Binding a bacterial DUF433 protein with a minibinder

A tryptophan sits on a helix in the binding site of this target, a bacterial DUF433 domain-containing protein. The site also includes loops bearing cysteine, tyrosine, proline and serine, and a glutamate-rich stretch at the C-terminus. All structures and binding effects described here are inferred by computation, not observed in experiments.

Target sequence: MTSALQKAEVLLQEMSIGEKAQLAKWLTDDLSYRLPGVEKTTGVCGGSACIVRTRIPVWLLVEALHSGASEAQLLLSYPSLRAEDLTNAWAYYRANKVEIDGEIVENESIEV

Starting binder, 88 residues: SNVTLEELVQMFRDVKARGLTSEDTDKALEMVEKLVKKGSMKVKDYEEMKDLLEGIIESHKNEPRKYEDALIFVGMFKRMAKKYLRQQ

Computed backbone of the complex, before any changes:
């Protein structure tokens, strides 16, 4: 089964308390920008925040919503989505509004 | 290495005709990046491709999984093209 967690468990048994504290800090910092159900993956969606399990960027969903699409229409257009994925996308947007709005505005502003 | 605008347009025609595959998004994004960095693609060229991109969406509309893939493909292409052209 997954060996990454098994390897981490072994390493944890060997680490000092100070090293464990530092690892906890790194993990907390890393996770503080990752809301449930959304992640950024190098080489996927140009690195944009995407719904986990899919290649659907949060900015694409927000853009569609701003253009008048309902959540029901989004779920029909994107069969890979679950209703909870939209909830997670909107939570991500609220926490990262500048990031997401920037991606949407860039798509709109090229025309002249 | 040497990507031309005509090759990108032909790729979109092929995708419209044969259907989108899993590799097409990454390939199209790579081609756009190269063309814009070389100055071979301008805002005018992107505007002319819009109809072809909408045609890709329409040609996949009747298969929900393929329709999802087409929406993502076109959305990602438009975003990337606009991003790189603005940096010009």
């Amino acid at each position: 089964m997954t060996s990454a967690l098994q390897k981490a468990e072994v390493l944890l048994q060997e680490m000092s308390i100070g090293e464990k504290a530092q690892l906890a800090k790194w993990l907390t910092d890393d996770l503080s920008y990752r809301l449930p159900g959304v992640e950024k993956t190098t080489g996927v969606c140009g690195g944009s925040a995407c719904i986990v399990r899919t290649r659907i960027p949060v900015w694409l969903l927000v853009e569609a919503l701003h253009s008048g699409a309902s959540e029901a229409q989004l779920l029909l257009s994107y069969p890979s989505l679950r209703a909870e994925d939209l909830t997670n996308a909107w939570a991500y947007y609220r926490a990262n509004k500048v990031e997401i709005d920037g991606e949407i505005v860039e798509n709109e502003s090229i025309e002249v | 290495s040497n990507v031309t605008l005509e090759e990108l347009v032909q790729m979109f025609r092929d995708v419209k005709a044969r259907g989108l595959t899993s590799e097409d998004t990454d390939k199209a994004l790579e081609m756009v990046e190269k063309l814009v960095k070389k100055g071979s693609m301008k805002v005018k060229d992107y505007e002319e491709m819009k109809d072809l991109l909408e045609g890709i969406i329409e040609s996949h509309k009747n298969e929900p999984r393929k329709y999802e893939d087409a929406l993502i493909f076109v959305g990602m292409f438009k975003r990337m093209a606009k991003k790189y052209l603005r940096q010009q």

The starting binder meets the target through its fourth helix, which reaches from the target's Tyr78–Ser80 loop, past Trp59, to Ile110. Each design below is made from, and compared with, the best one so far, called the template. Mutations always refer to the binder.

Design 1 combines V43M, E68D and R86K. The binder's Val43 grazes target Ile110, its Glu68 hydrogen-bonds to target Ser80, and its Arg86 bonds to the backbone of target Val105 and Glu106. Carrying these mutations, the binder is predicted to bind worse than the template. No reliable bound structure emerges. Both charged positions keep their charge, so lost reach or hydrogen-bond geometry may be responsible, though the three effects cannot be separated.

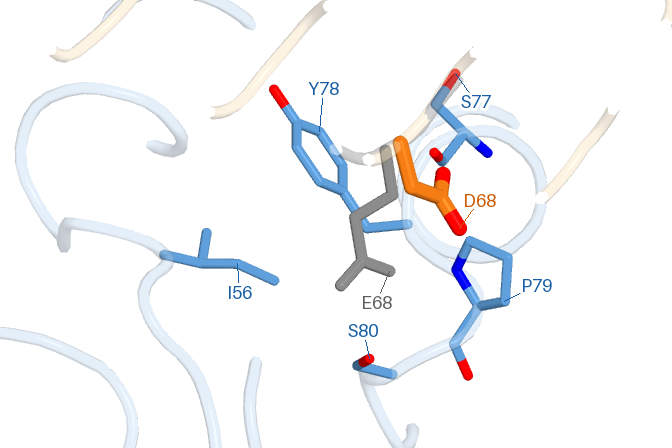
E68D is laid onto the template's pose, with the old side chain gray, the new one orange and target residues, including Tyr78, Pro79 and Ser80, blue. Here and below, any dashes link polar atoms that lie close in one sampled model; the description keeps to bonds found in a majority of the models.

Design 2 introduces Y46M, R79L and K82Y. Binder Tyr46 brushes target Ile110, binder Arg79 lies against target Trp59 and forms a salt bridge with Glu103, and binder Lys82 hydrogen-bonds to the backbone of target Asn107. This variant's affinity is estimated to be lower than the template's. Its placement is uncertain, but removing positive charges that face an acidic surface is a plausible cause.

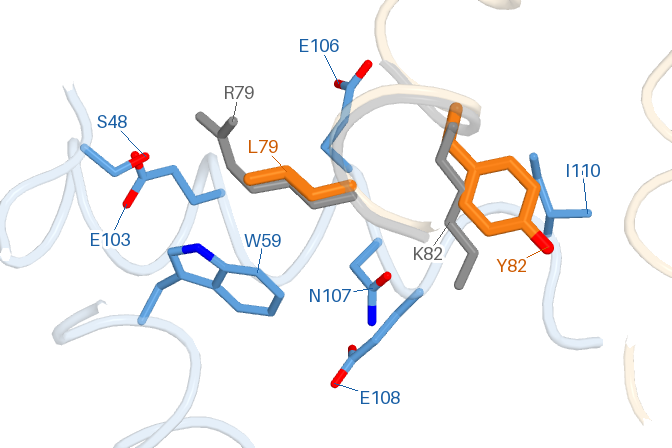
R79L and K82Y are shown with target Trp59, Glu103, Glu106, Asn107 and Ile110.

Design 3 makes R65W, replacing a helix 4 arginine that hydrogen-bonds to target Ser80. The predicted outcome, with the template as the point of comparison, is a wash, and the mutation is not kept. The tryptophan rests against target Pro79 and Ser80. Aromatic rings often sit well on proline, so this packing may offset the lost bond.

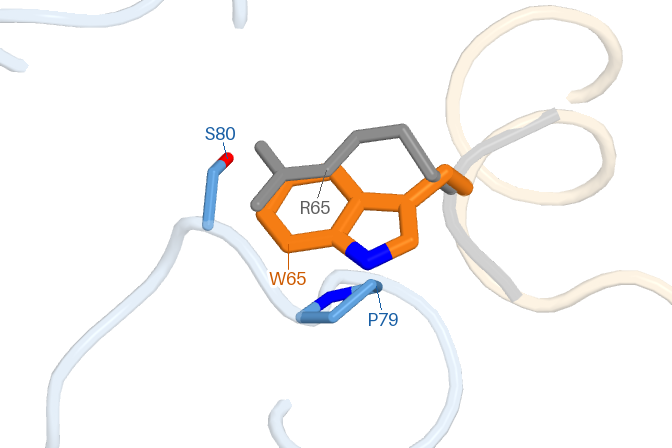
R65W is shown with target Pro79 and Ser80.

Design 4 brings together K38A, E47L and Y67R. The binder's Lys38 in helix 2 and Glu47 in helix 3 make no lasting target contact, while its Tyr67 in helix 4 leans on target Ser77. The variant's modelled binding outperforms the template's, and it becomes the new template. Ala38 stays clear of the target, Leu47 grazes target Val112, and Arg67 only brushes target Ser77. These light contacts neither explain the gain nor single out one mutation.

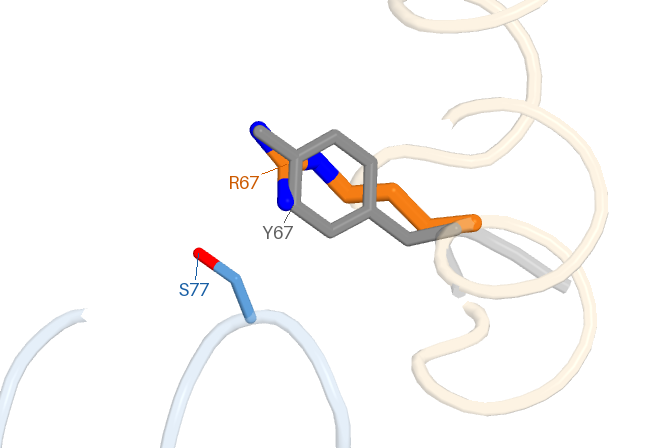
Y67R is shown with target Ser77.

Design 5 makes E68D alone. Binder Glu68 nestles against target Tyr78, Pro79 and Ser80, hydrogen-bonding to both the backbone and the side chain of the serine. Versus the template, E68D is expected to bind far worse. The binder can no longer be placed with confidence. Aspartate has the same charge but is one methylene shorter, which suggests that the carboxylate must reach a precise spot on this loop.

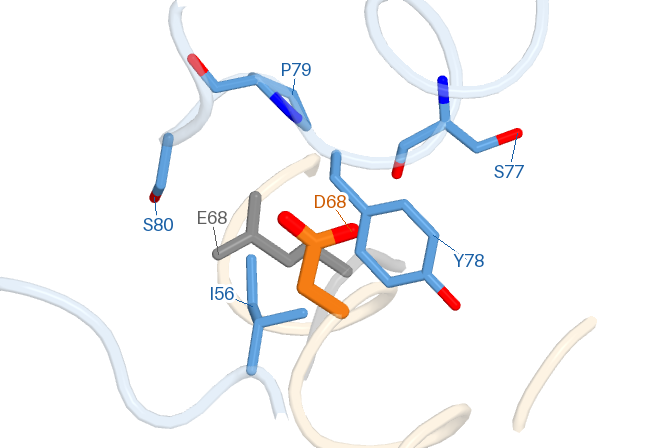
E68D is laid onto the template's pose beside target Tyr78, Pro79 and Ser80.

Design 6 makes K34E, reversing the charge of a helix 2 residue with no persistent target contact. Following this mutation, the complex is computed to be more stable, and Glu34 joins the template. The glutamate also stays off the target, although binder Arg67 now hydrogen-bonds to target Ser77. The effect is presumably indirect, since contacts at position 34 cannot account for it.

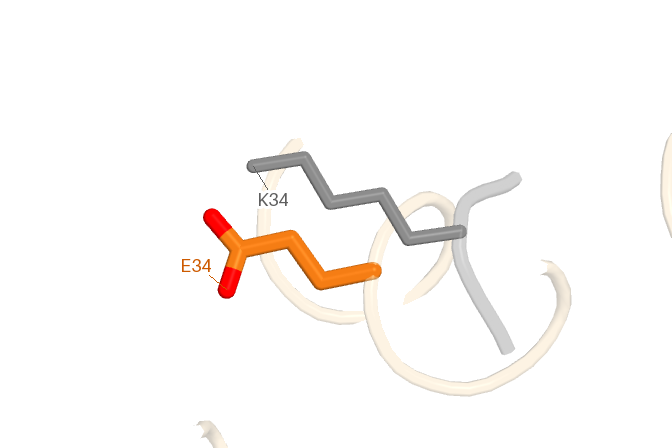
K34E is shown with no target residue near enough to draw.

Design 7 combines R65G, E68N and A81L in helix 4. Binder Arg65 skims target Pro79 and Ser80, binder Glu68 bonds to that serine, and binder Ala81 has no regular target partner. With these mutations, the binder is predicted to bind far worse than the template. There is no dependable structure to inspect. Asparagine is short like aspartate and also uncharged, so it may fail at the same loop, while glycine could loosen the helix.

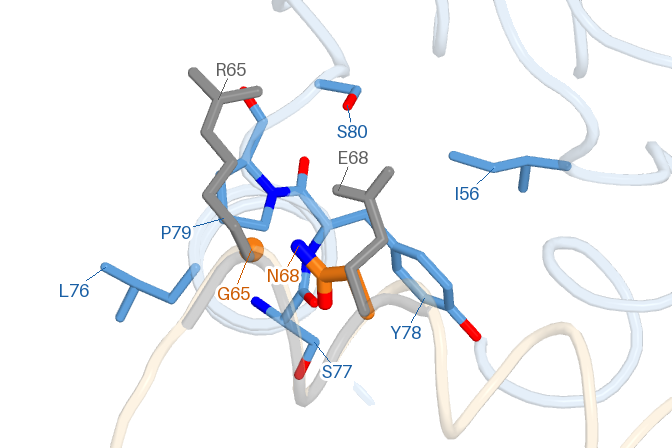
E68N and R65G are laid onto the template's pose near target Tyr78, Pro79 and Ser80.

Design 8 introduces E68A, L71M and R79K. Binder Glu68 holds the target's Ser80 loop, and binder Leu71 lies against target Ser77 and Tyr78. Binder Arg79 rests on target Trp59 and forms salt bridges with Glu103 and Glu106. The variant's affinity is estimated to be far below the template's, and its binding geometry is unresolved. Losing the carboxylate at position 68 could be enough, so the result says little about the methionine or lysine.

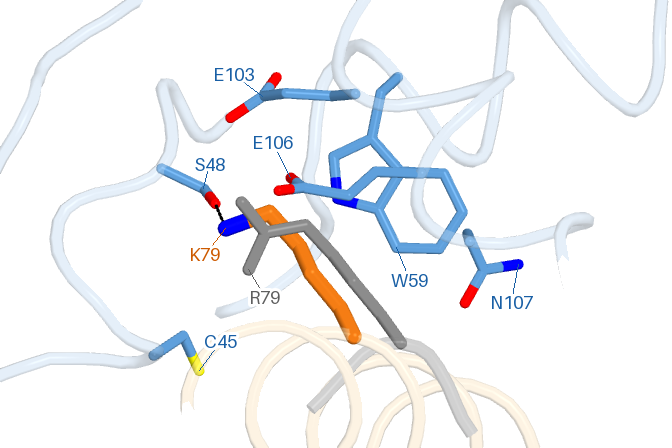
R79K is shown with target Trp59, Glu103, Glu106 and Asn107.

Design 9 makes R86M near the end of helix 4, where the arginine contacts target Glu106 and hydrogen-bonds to target Ser109. Against the template, the computed outcome is neither gain nor loss, and arginine stays. Met86 lightly touches target Ile110. Elsewhere, binder Met76 gains packing against target Trp59, while binder Arg67 loses its bond to target Ser77. The arginine's contacts at this edge appear dispensable, perhaps because water competes for them.

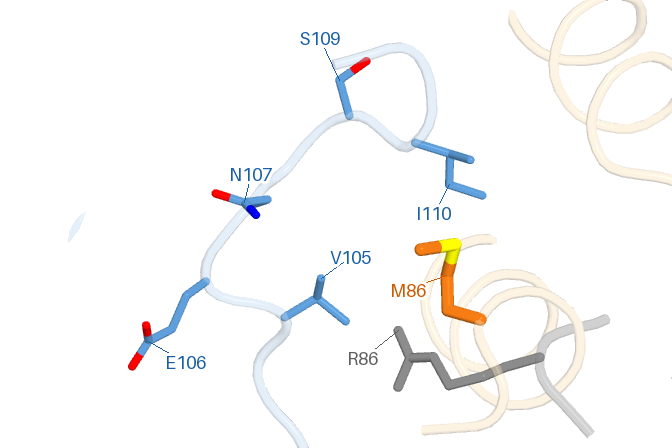
R86M is shown with target Glu106, Ser109 and Ile110.

Design 10 combines L29M, I72G and R79L. Binder Leu29 in helix 2 has no consistent target contact, binder Ile72 sits against target Arg55 and Ile56, and binder Arg79 pairs with target Glu103 and Glu106. In predicted binding, the variant underperforms the template by a wide margin. No trustworthy arrangement is found. Glycine removes a hydrophobic side chain and leucine cannot form salt bridges, so either could drive the loss.

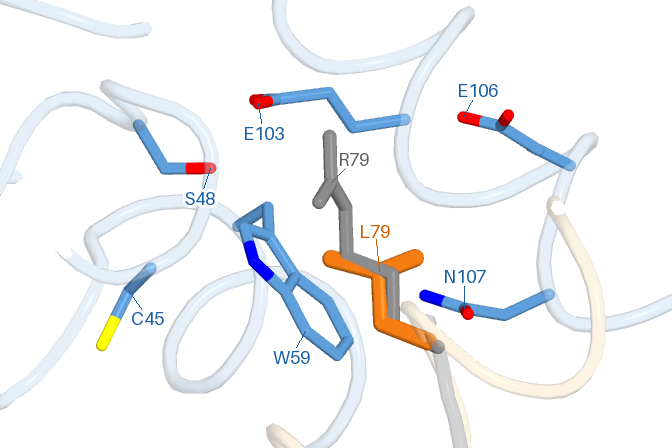
R79L is laid onto the template's pose among target Trp59, Glu103, Glu106 and Asn107.

Design 11 introduces R67S, L71S and R79G. Binder Arg67 hydrogen-bonds to target Ser77, binder Leu71 rests on target Ser77 and Tyr78, and binder Arg79 engages target Trp59, Glu103, Glu106 and Asn107. Versus the template, the variant is modelled as binding far worse. Its position on the target is unclear. Shrinking these side chains probably strips packing and charge pairing from helix 4, but their separate costs are unknown.

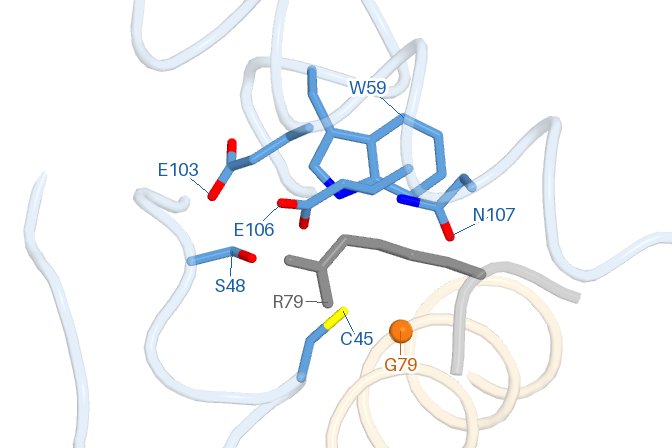
R79G is shown with target Trp59, Glu103, Glu106 and Asn107.

Design 12 makes K50E in helix 3, where the lysine just reaches target Glu111. Following this mutation, the complex is predicted to be far more stable, and it becomes the template. Glu50 has no lasting target contact, but new packing appears between binder Ser22 and target Arg55, binder Val43 and target Val112, and binder Met76 and target Trp59. Simple charge pairing would favor lysine near a glutamate, so the gain may instead reflect a change in how the whole binder sits.

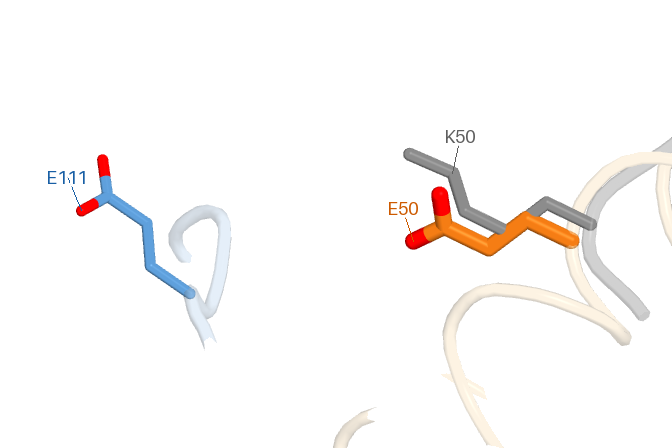
K50E is shown with target Glu111.

Design 13 makes K83R in helix 4, where the lysine lies against target Glu106 in a salt bridge. Carrying K83R, the binder is expected to bind like the template, which keeps its lysine. Arginine reproduces both the packing and the salt bridge, suggesting that either positive side chain serves here.

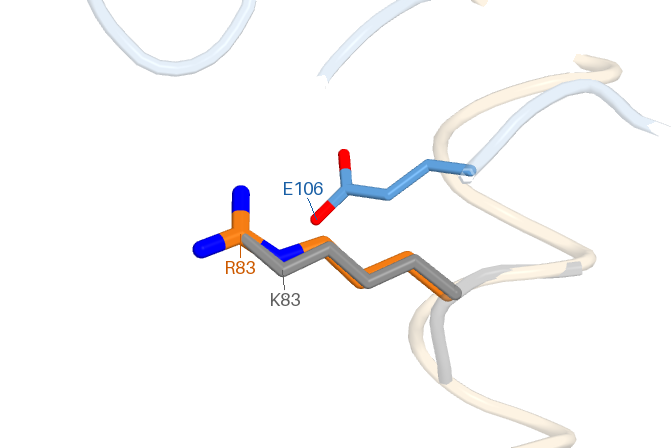
K83R is shown with target Glu106.

Design 14 makes E68I, replacing the glutamate that fits against target Tyr78 and Pro79 and bonds to Ser80. The variant's affinity is estimated to be much lower than the template's. No convincing complex results. Isoleucine offers hydrophobic bulk but no side-chain hydrogen bonds. Taken with E68D, this implies that the loop needs both glutamate's polar tip and its length.

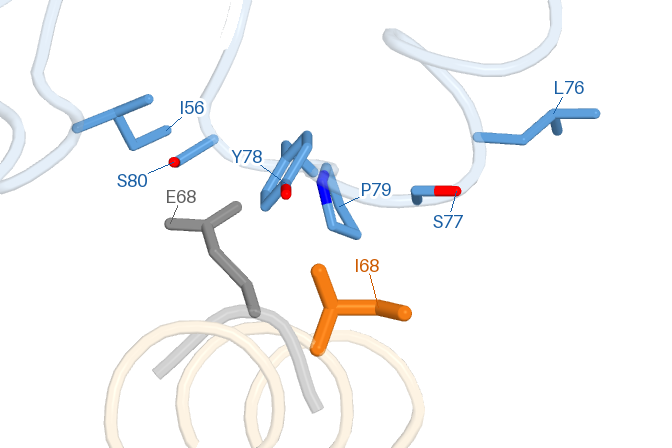
E68I is shown with target Tyr78, Pro79 and Ser80.

Design 15 makes K44L in helix 3, where the lysine grazes target Val112. The modelled outcome relative to the template is a wash, and the mutation is set aside. Leucine touches the same valine just as lightly, which may explain the indifference. Hydrogen bonds appear from the backbone of binder Ser22 to target Arg55 and from binder Asp26 to the backbone of target Cys45, while binder Leu71 loses its packing against target Ser77.

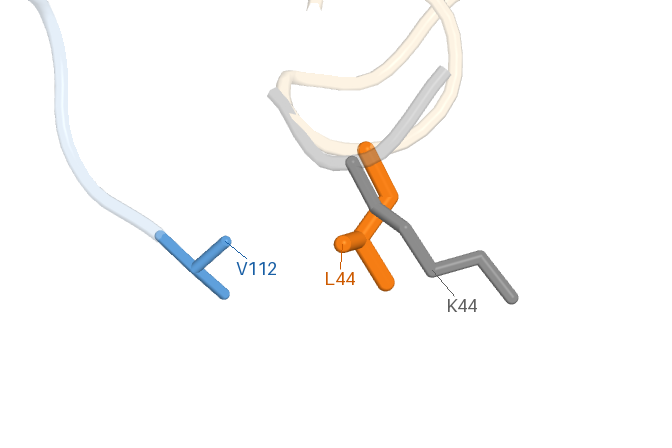
K44L is shown with target Val112.

Design 16 makes M76H in the middle of helix 4, where methionine lies among target Cys45, Pro57 and Trp59. The variant's predicted binding parallels the template's, so methionine stays. Histidine keeps the cysteine and proline contacts but trades the tryptophan for a hydrogen bond to the backbone of target Arg55. Binder Asp26 gains a bond to the backbone of target Cys45, and binder Ser22 loses its packing against target Arg55. The polar gains may balance the lost packing.

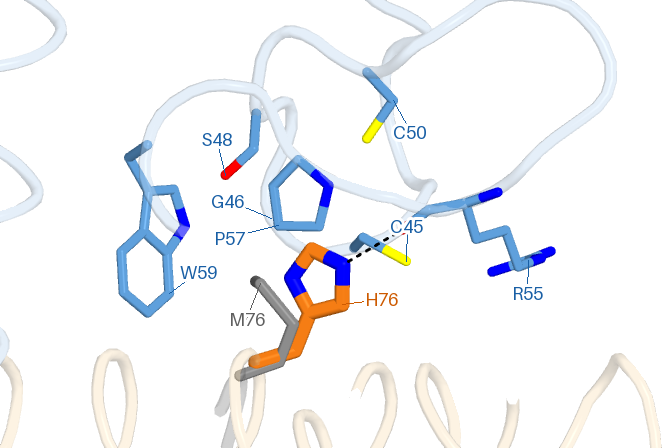
M76H is shown with target Cys45, Arg55, Pro57 and Trp59.

Design 17 combines R65M, L71M and K82L. Binder Arg65 bonds to target Ser80, binder Leu71 rests on target Ser77 and Tyr78, and binder Lys82 hydrogen-bonds to target Asn107 while lying against Ile110. Versus the template, the variant is computed to bind far worse. Met65 settles on target Pro79 and Met71 keeps leucine's partners, but Leu82 merely brushes target Val105. The binder's Ser22 and Asp26 also lose their hold on target Arg55, as does its Val43 on target Val112. K82L seems the likeliest cause, though it is not tested alone.

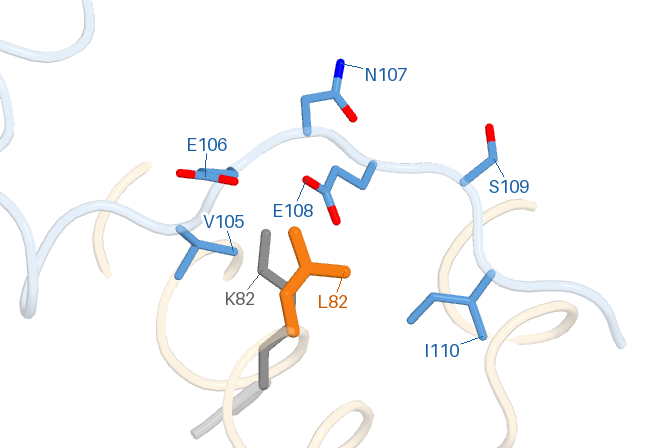
K82L is shown with target Val105, Asn107 and Ile110.

Design 12 ranks best overall and is predicted to bind far better than the starting binder. It carries K34E, K38A, E47L, K50E and Y67R, and its interface is modelled with confidence.

Final sequence: SNVTLEELVQMFRDVKARGLTSEDTDKALEMVEELVKAGSMKVKDYLEMEDLLEGIIESHKNEPRKREDALIFVGMFKRMAKKYLRQQ

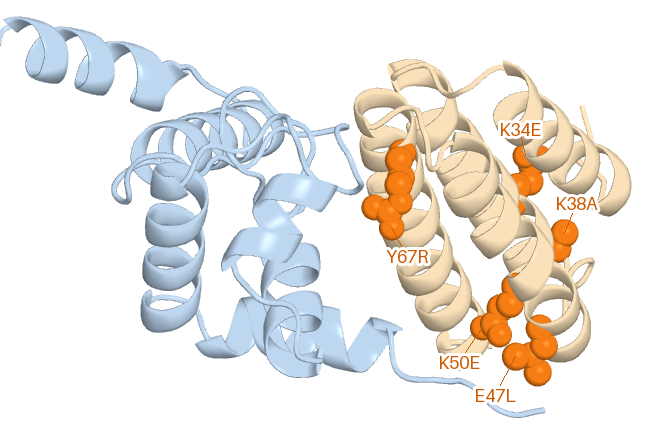
The whole final complex is shown with the target pale blue, the binder pale orange and the side chains that differ from the start as orange spheres.

For this target, the predictions favor a binder helix with polar contacts on either side of a hydrophobic middle. The clearest preference is for binder Glu68 at the target's Ser80 loop. In the middle, binder Leu71 and Ile72 supply packing against target Tyr78 and Ile56. Farther along, binder Arg79 lies on target Trp59 and pairs with Glu103 and Glu106, while binder Lys82 bonds to target Asn107. Support for these four binder positions comes only from combined mutations.

There is more freedom at binder positions 65, 76, 83 and 86, which accept tryptophan, histidine, arginine and methionine, respectively, with little predicted change. On helices 2 and 3, the predictions favor Glu34 and Glu50, although neither steadily touches the target. They argue against shortening Glu68 or making it hydrophobic and, less directly, against trimming Leu71 or Ile72 or removing the positive charges of Arg79 and Lys82.